Scientist: The binder covers a largely helical, hydrophobic surface, bordered by loops and arginines, on a Streptomyces 1-acyl-sn-glycerol-3-phosphate acyltransferase.

The target sequence is MRLSYRLALTTARVVVEGRGPLHVEGSDHIPRSGPTLIVANHDTPLDALVVGVAARRHRQVRFLAKRSLWERPPLGAVLDRLQQIPIERGRESGGLDAAVEALRAGDCVCVFPEGTLSRGRTLRVRSGAARLLGAVPEATLVGCAITGAGALASLRHRPRVRVTFLPHPREPLSVGHEAGARSVEESMRAIRAIAPPTP

The starting 76-residue minibinder is DDDDDDDAAEDLRLFLEFLVEVLEEHDGSPSAEEKARFIRRVARRYARAQGMTAEVSLEFSPDGRLIDLDVRLTPR

Here is the predicted structure of the unmutated complex.
Amino acid sequence: MRLSYRLALTTARVVVEGRGPLHVEGSDHIPRSGPTLIVANHDTPLDALVVGVAARRHRQVRFLAKRSLWERPPLGAVLDRLQQIPIERGRESGGLDAAVEALRAGDCVCVFPEGTLSRGRTLRVRSGAARLLGAVPEATLVGCAITGAGALASLRHRPRVRVTFLPHPREPLSVGHEAGARSVEESMRAIRAIAPPTP
Amino acid sequence: DDDDDDDAAEDLRLFLEFLVEVLEEHDGSPSAEEKARFIRRVARRYARAQGMTAEVSLEFSPDGRLIDLDVRLTPR
Repeated sequence: MRLSYRLALTTARVVVEGRGPLHVEGSDHIPRSGPTLIVANHDTPLDALVVGVAARRHRQVRFLAKRSLWERPPLGAVLDRLQQIPIERGRESGGLDAAVEALRAGDCVCVFPEGTLSRGRTLRVRSGAARLLGAVPEATLVGCAITGAGALASLRHRPRVRVTFLPHPREPLSVGHEAGARSVEESMRAIRAIAPPTP
Repeated sequence: DDDDDDDAAEDLRLFLEFLVEVLEEHDGSPSAEEKARFIRRVARRYARAQGMTAEVSLEFSPDGRLIDLDVRLTPR
């Protein structure tokens, strides 16, 4: 783990844990090594920080972020220190190659399969996570349900953030890209049963 | 250790600037006073976790946007 990541993680812990408890269940479902794909609900702008802190005792978690965010000076430097993965949205090439390479290197990558903040809406599961599982069929799939993170951005309310990691058993080396899509949809359904979309 | 302290102060400054951007984009954007209290709280708790003391200097525009943030960390 790079020194800059450890320092960034300490800051994230102060933000996530500093005003109220972070309750984590099921983190033992995260393998300590090997390609791992975490799929999570995305209801707040701070969800990535929550996941990173919640999983910290098992894995450094790498997230996908729009490449354009690197052009904003405080964000670009933060994203580099956190070793985040740039992606190109809306491009014909489907800019997931860096995420595939991270998984093939044995890293833990987290994605938000709904593609954007819910803002209280029910969103479709997009194909990106299924494509990653198709490209790296040996990857372990872990669901991550986040509740209560909206209060982290509020300076008036004490947050009660809960994170539940959910295993999703897959046959090793699953055949066919449709099996990956089914696994992601099942995982997201279980996640949304725990964490309905919030405004 | 001194180089690590300078790196830690720079990292904390960058993350605090990032967090303020999140707060300013959120519905019900907080006042300059609320942001200052948040920044100082996070900096002090971070420094305590590292066995350090934090000093924070802040500058806000007349409309409450953060213009400048400086963080210094010194051993306790």

Colleague: All structures and binding effects here come from evaluating computer-modelled interfaces, not from measurement. Each candidate makes substitutions in the parent, the best binder so far, and is compared with it.

Scientist: What does E34R do, in the binder's second helix?

Colleague: The modelled interaction is essentially unchanged. Glutamate forms a salt bridge with target R156, whereas arginine rests against it despite their like charges. That bridge seems dispensable, and the parent stays.

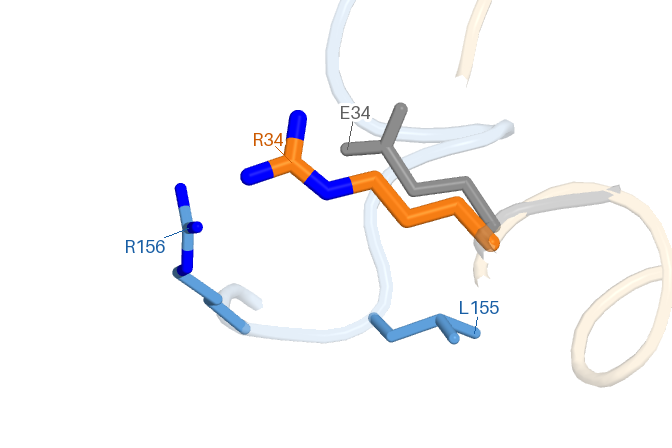
E34R near target L155 and R156, with the old binder overlaid on the new pose, the old side chain gray, the new one orange and target residues blue. Throughout, dashed lines are the polar contacts of just the one model drawn; the discussion ignores those that don't recur across predictions.

Scientist: And L19I, in the first helix?

Colleague: It strengthens the modelled interaction and is carried forward. Leucine touches target V15, while isoleucine meets target L49 instead. Branching nearer the backbone may fit this hydrophobic patch better.

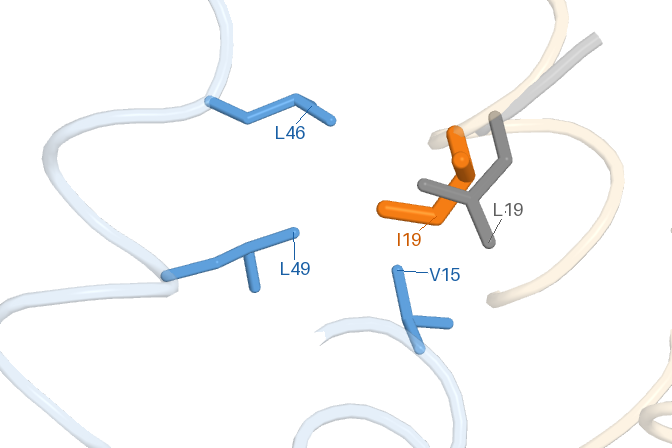
L19I with target V15, L46 and L49.

Scientist: What about E10I, earlier in that helix?

Colleague: The predicted interaction holds level. Neither side chain keeps steady contact with the target, so the added hydrophobic surface probably has nothing to cover. The parent keeps E10.

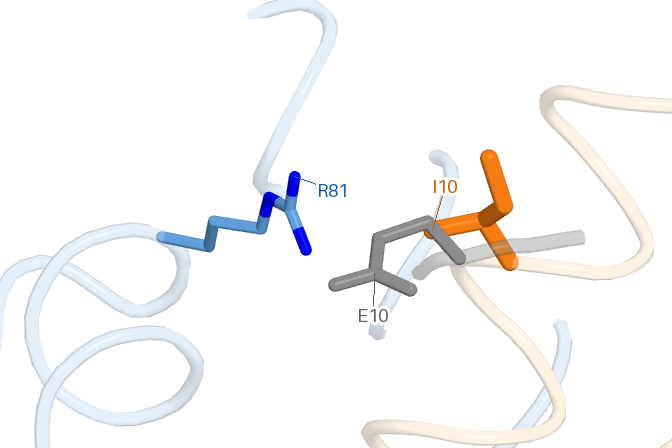
E10I with target R81.

Scientist: Suppose E10W comes with F38I, in the second helix?

Colleague: The modelled interaction gets much weaker, and both are dropped. The parent's F38 lies against target V15 and L155, but this candidate cannot be placed reliably. Losing the ring may undermine that packing, though the bulky tryptophan could also be responsible.

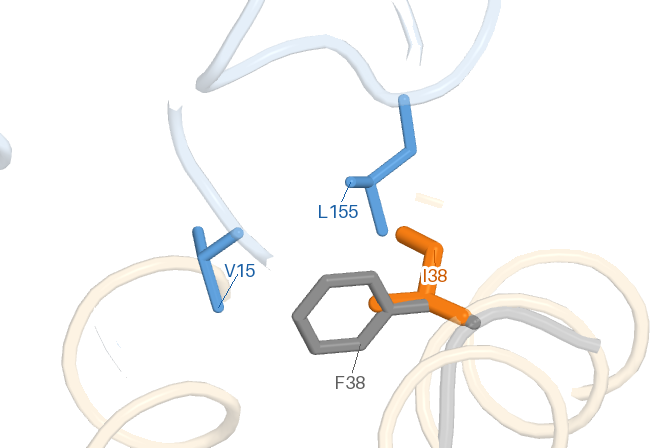
F38I overlaid on the parent's pose, with target V15 and L155.

Scientist: How do Y46F and Q50E fare, both in the second helix?

Colleague: They make the modelled interaction much stronger, giving a new parent. Tyrosine touches target T10; phenylalanine, lacking the hydroxyl, reaches target L7, T10 and T11. Glutamine has no steady partner, whereas glutamate forms a salt bridge with target R6, hydrogen-bonds to T10 and leans on L7 and T10. Both packing and charge pairing plausibly help, but their shares cannot be separated.

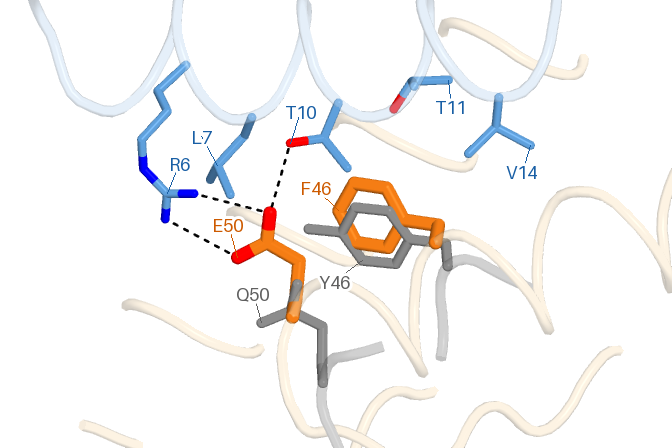
Y46F and Q50E with target R6, L7, T10, T11 and V14.

Scientist: What happens with P30V, in the loop between the binder's helices?

Colleague: The predicted interaction weakens sharply, so proline stays. Both side chains touch target L155. Elsewhere, binder F18 and E50 lose packing against target L46 and T10 respectively, while polar contacts to target R72 and R156 appear. These mixed changes don't explain so large a loss.

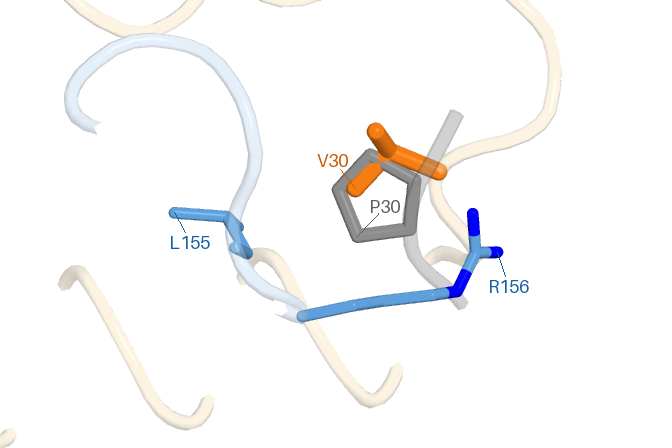
P30V with target L155 and R156.

Scientist: And L14I in the first helix, together with F46Y?

Colleague: Much weaker in the model, and the parent stands. Binder position 14 keeps target P74 but trades A77 for V78, while the restored tyrosine loses target T11. Binder F15 and F18 also lose some packing. The hydroxyl may suit this site poorly, but its effect isn't isolated.

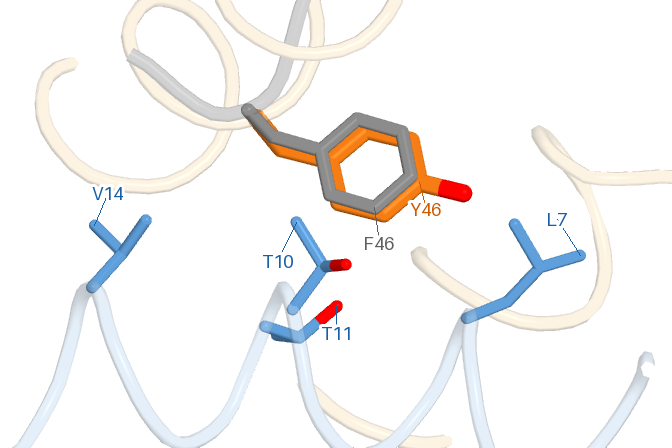
F46Y with target L7, T10, T11 and V14.

Scientist: What if L14I is paired with F46L?

Colleague: Again the modelled interaction is far weaker, and neither is kept. Isoleucine loses target P74, retaining A77, and leucine holds target T10 and T11 but misses L7. It may lack the ring's reach, although L14I could account for the decline in both candidates.

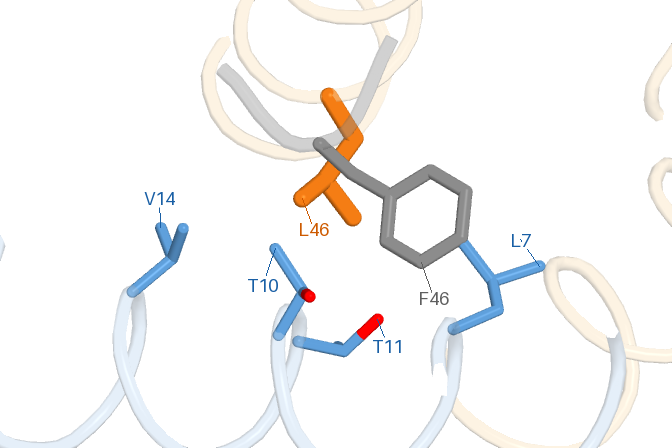
F46L with target L7, T10, T11 and V14.

Scientist: How about I19L with F38N?

Colleague: This pair greatly weakens the predicted interaction and is discarded. In the parent, I19 touches target V15 and F38 touches target L155; the candidate has no dependable binding arrangement. The starting binder docks with leucine at 19, so suspicion falls more on placing small, polar asparagine in a hydrophobic site.

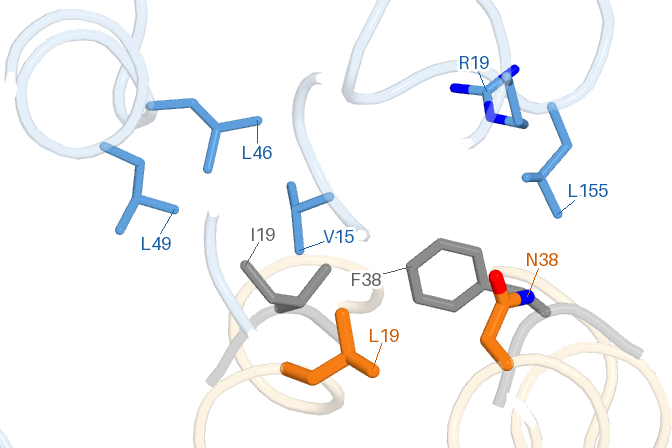
I19L and F38N with target V15, R19, L46, L49 and L155.

Scientist: What comes of D11I and F15M, in the first helix?

Colleague: The modelled interaction gets stronger, and this becomes the parent. Aspartate's salt bridge with target R81 gives way to isoleucine packing against target S4, L7 and A8. Methionine keeps phenylalanine's contacts with target A8 and T11, exchanging V78 and L82 for A12 and L49. Together, a nonpolar branch and a flexible chain may fit the target's first helix more closely.

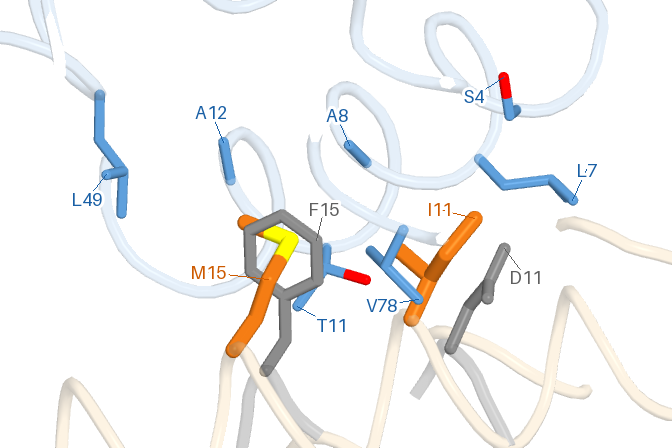
D11I and F15M with target S4, L7, A8, T11, A12, L49 and V78.

Scientist: Back in the binder's loop, what does S31T do?

Colleague: It leaves the predicted interaction about the same. Serine and threonine both only graze target R156, so the extra methyl apparently adds little. Serine remains.

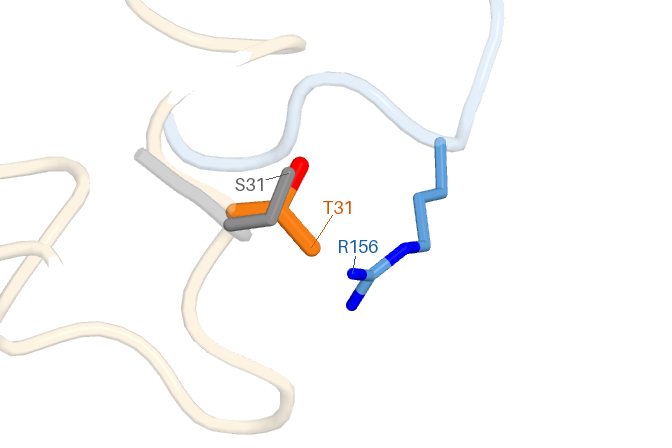
S31T with target R156.

Scientist: And G28K, in the same loop?

Colleague: The modelled interaction hardly moves, and glycine is retained. Its backbone hydrogen bond to target R156 disappears, and lysine finds no lasting partner, suggesting that this bond contributes little.

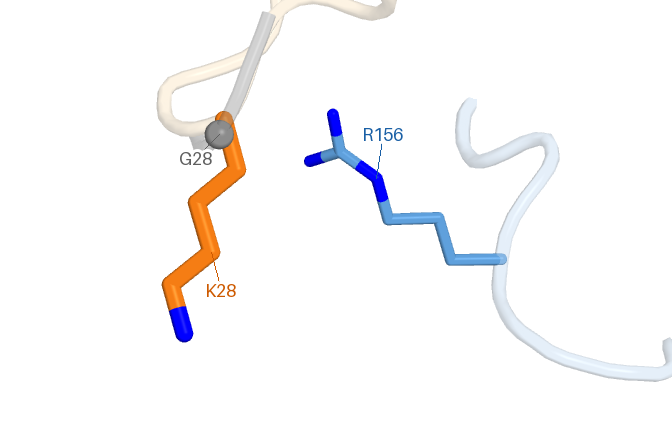
G28K with target R156.

Scientist: What about V22L and L23A, late in the first helix?

Colleague: The interaction is predicted to be much weaker, so the parent is unchanged. Position 22 still touches target P45, L46 and A153. At 23, leucine spans target A153, S154 and L155, but alanine reaches only L155. Lost hydrophobic coverage, crowding at 22, or both may outweigh the new hydrogen bonds from binder D27 to that target loop.

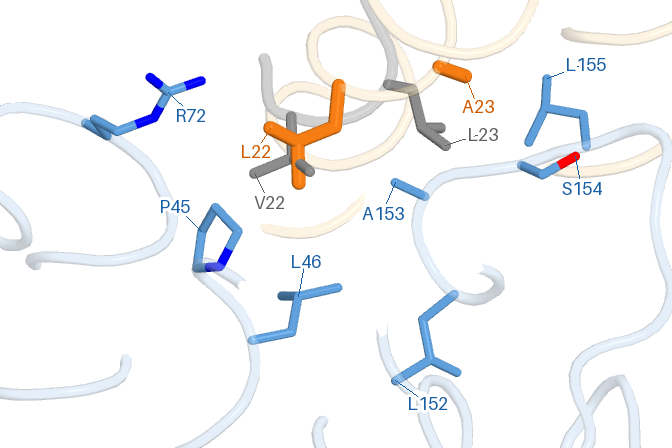
V22L and L23A with target P45, L46, R72 and L152 through L155.

Scientist: How does the loop respond to P30Y?

Colleague: The modelled interaction is comparable, and the parent keeps proline. Tyrosine extends the contact with target L155 to S154 and R156 and hydrogen-bonds to the L155 backbone, while binder S29 replaces G28 in bonding to target R156. Extra contacts need not bring a gain, and the valine result cannot simply mean that proline is essential.

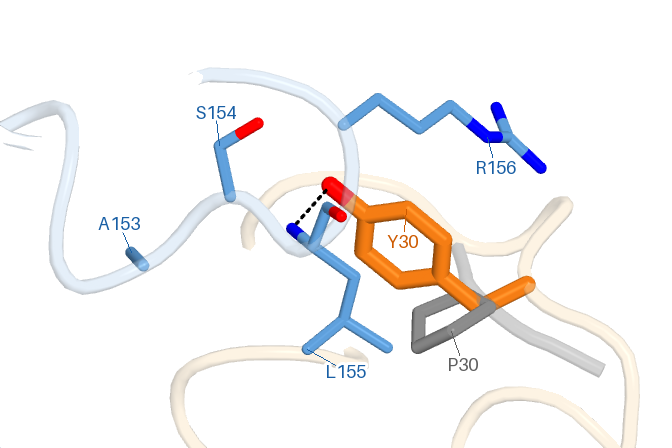
P30Y with target A153, S154, L155 and R156.

Scientist: And L14V, in the first helix?

Colleague: The modelled interaction grows stronger, and valine is kept. It preserves leucine's contacts with target L75 and V78 and adds P74. The smaller side chain may sit more snugly against this nonpolar patch.

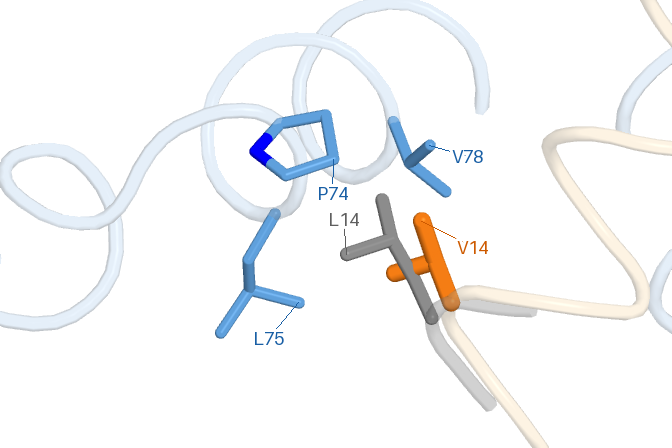
L14V with target P74, L75 and V78.

Scientist: Which design is best overall?

Colleague: The one carrying D11I, L14V, F15M, L19I, Y46F and Q50E. Its interface is confidently predicted, and its modelled interaction is much stronger than the starting binder's.

Its sequence is DDDDDDDAAEILRVMLEFIVEVLEEHDGSPSAEEKARFIRRVARRFARAEGMTAEVSLEFSPDGRLIDLDVRLTPR

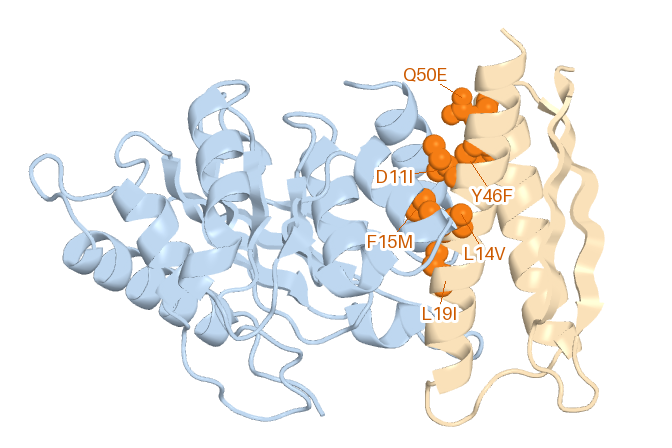
The whole final complex, with the target pale blue, the binder pale orange and side chains that differ from the start as orange spheres.

Scientist: So what does this target want from a binder?

Colleague: The predictions favor well-fitted nonpolar side chains along the binder's first helix: I11 and M15 against the target's first helix, compact V14 beside target P74 and V78, and I19 between target V15 and L49. Binder V22 and L23 extend that coverage toward target L46 and L155. In the second helix, they favor phenylalanine at 38 and 46, facing target L155 and L7 respectively, and glutamate at 50 for target R6 and T10.

They argue against P30V and against the combinations that replace either phenylalanine or enlarge 22 while trimming 23, though paired substitutions leave individual blame uncertain. The other substitutions around target R156 bring no predicted gain, so the shape of the hydrophobic face appears to deserve attention first.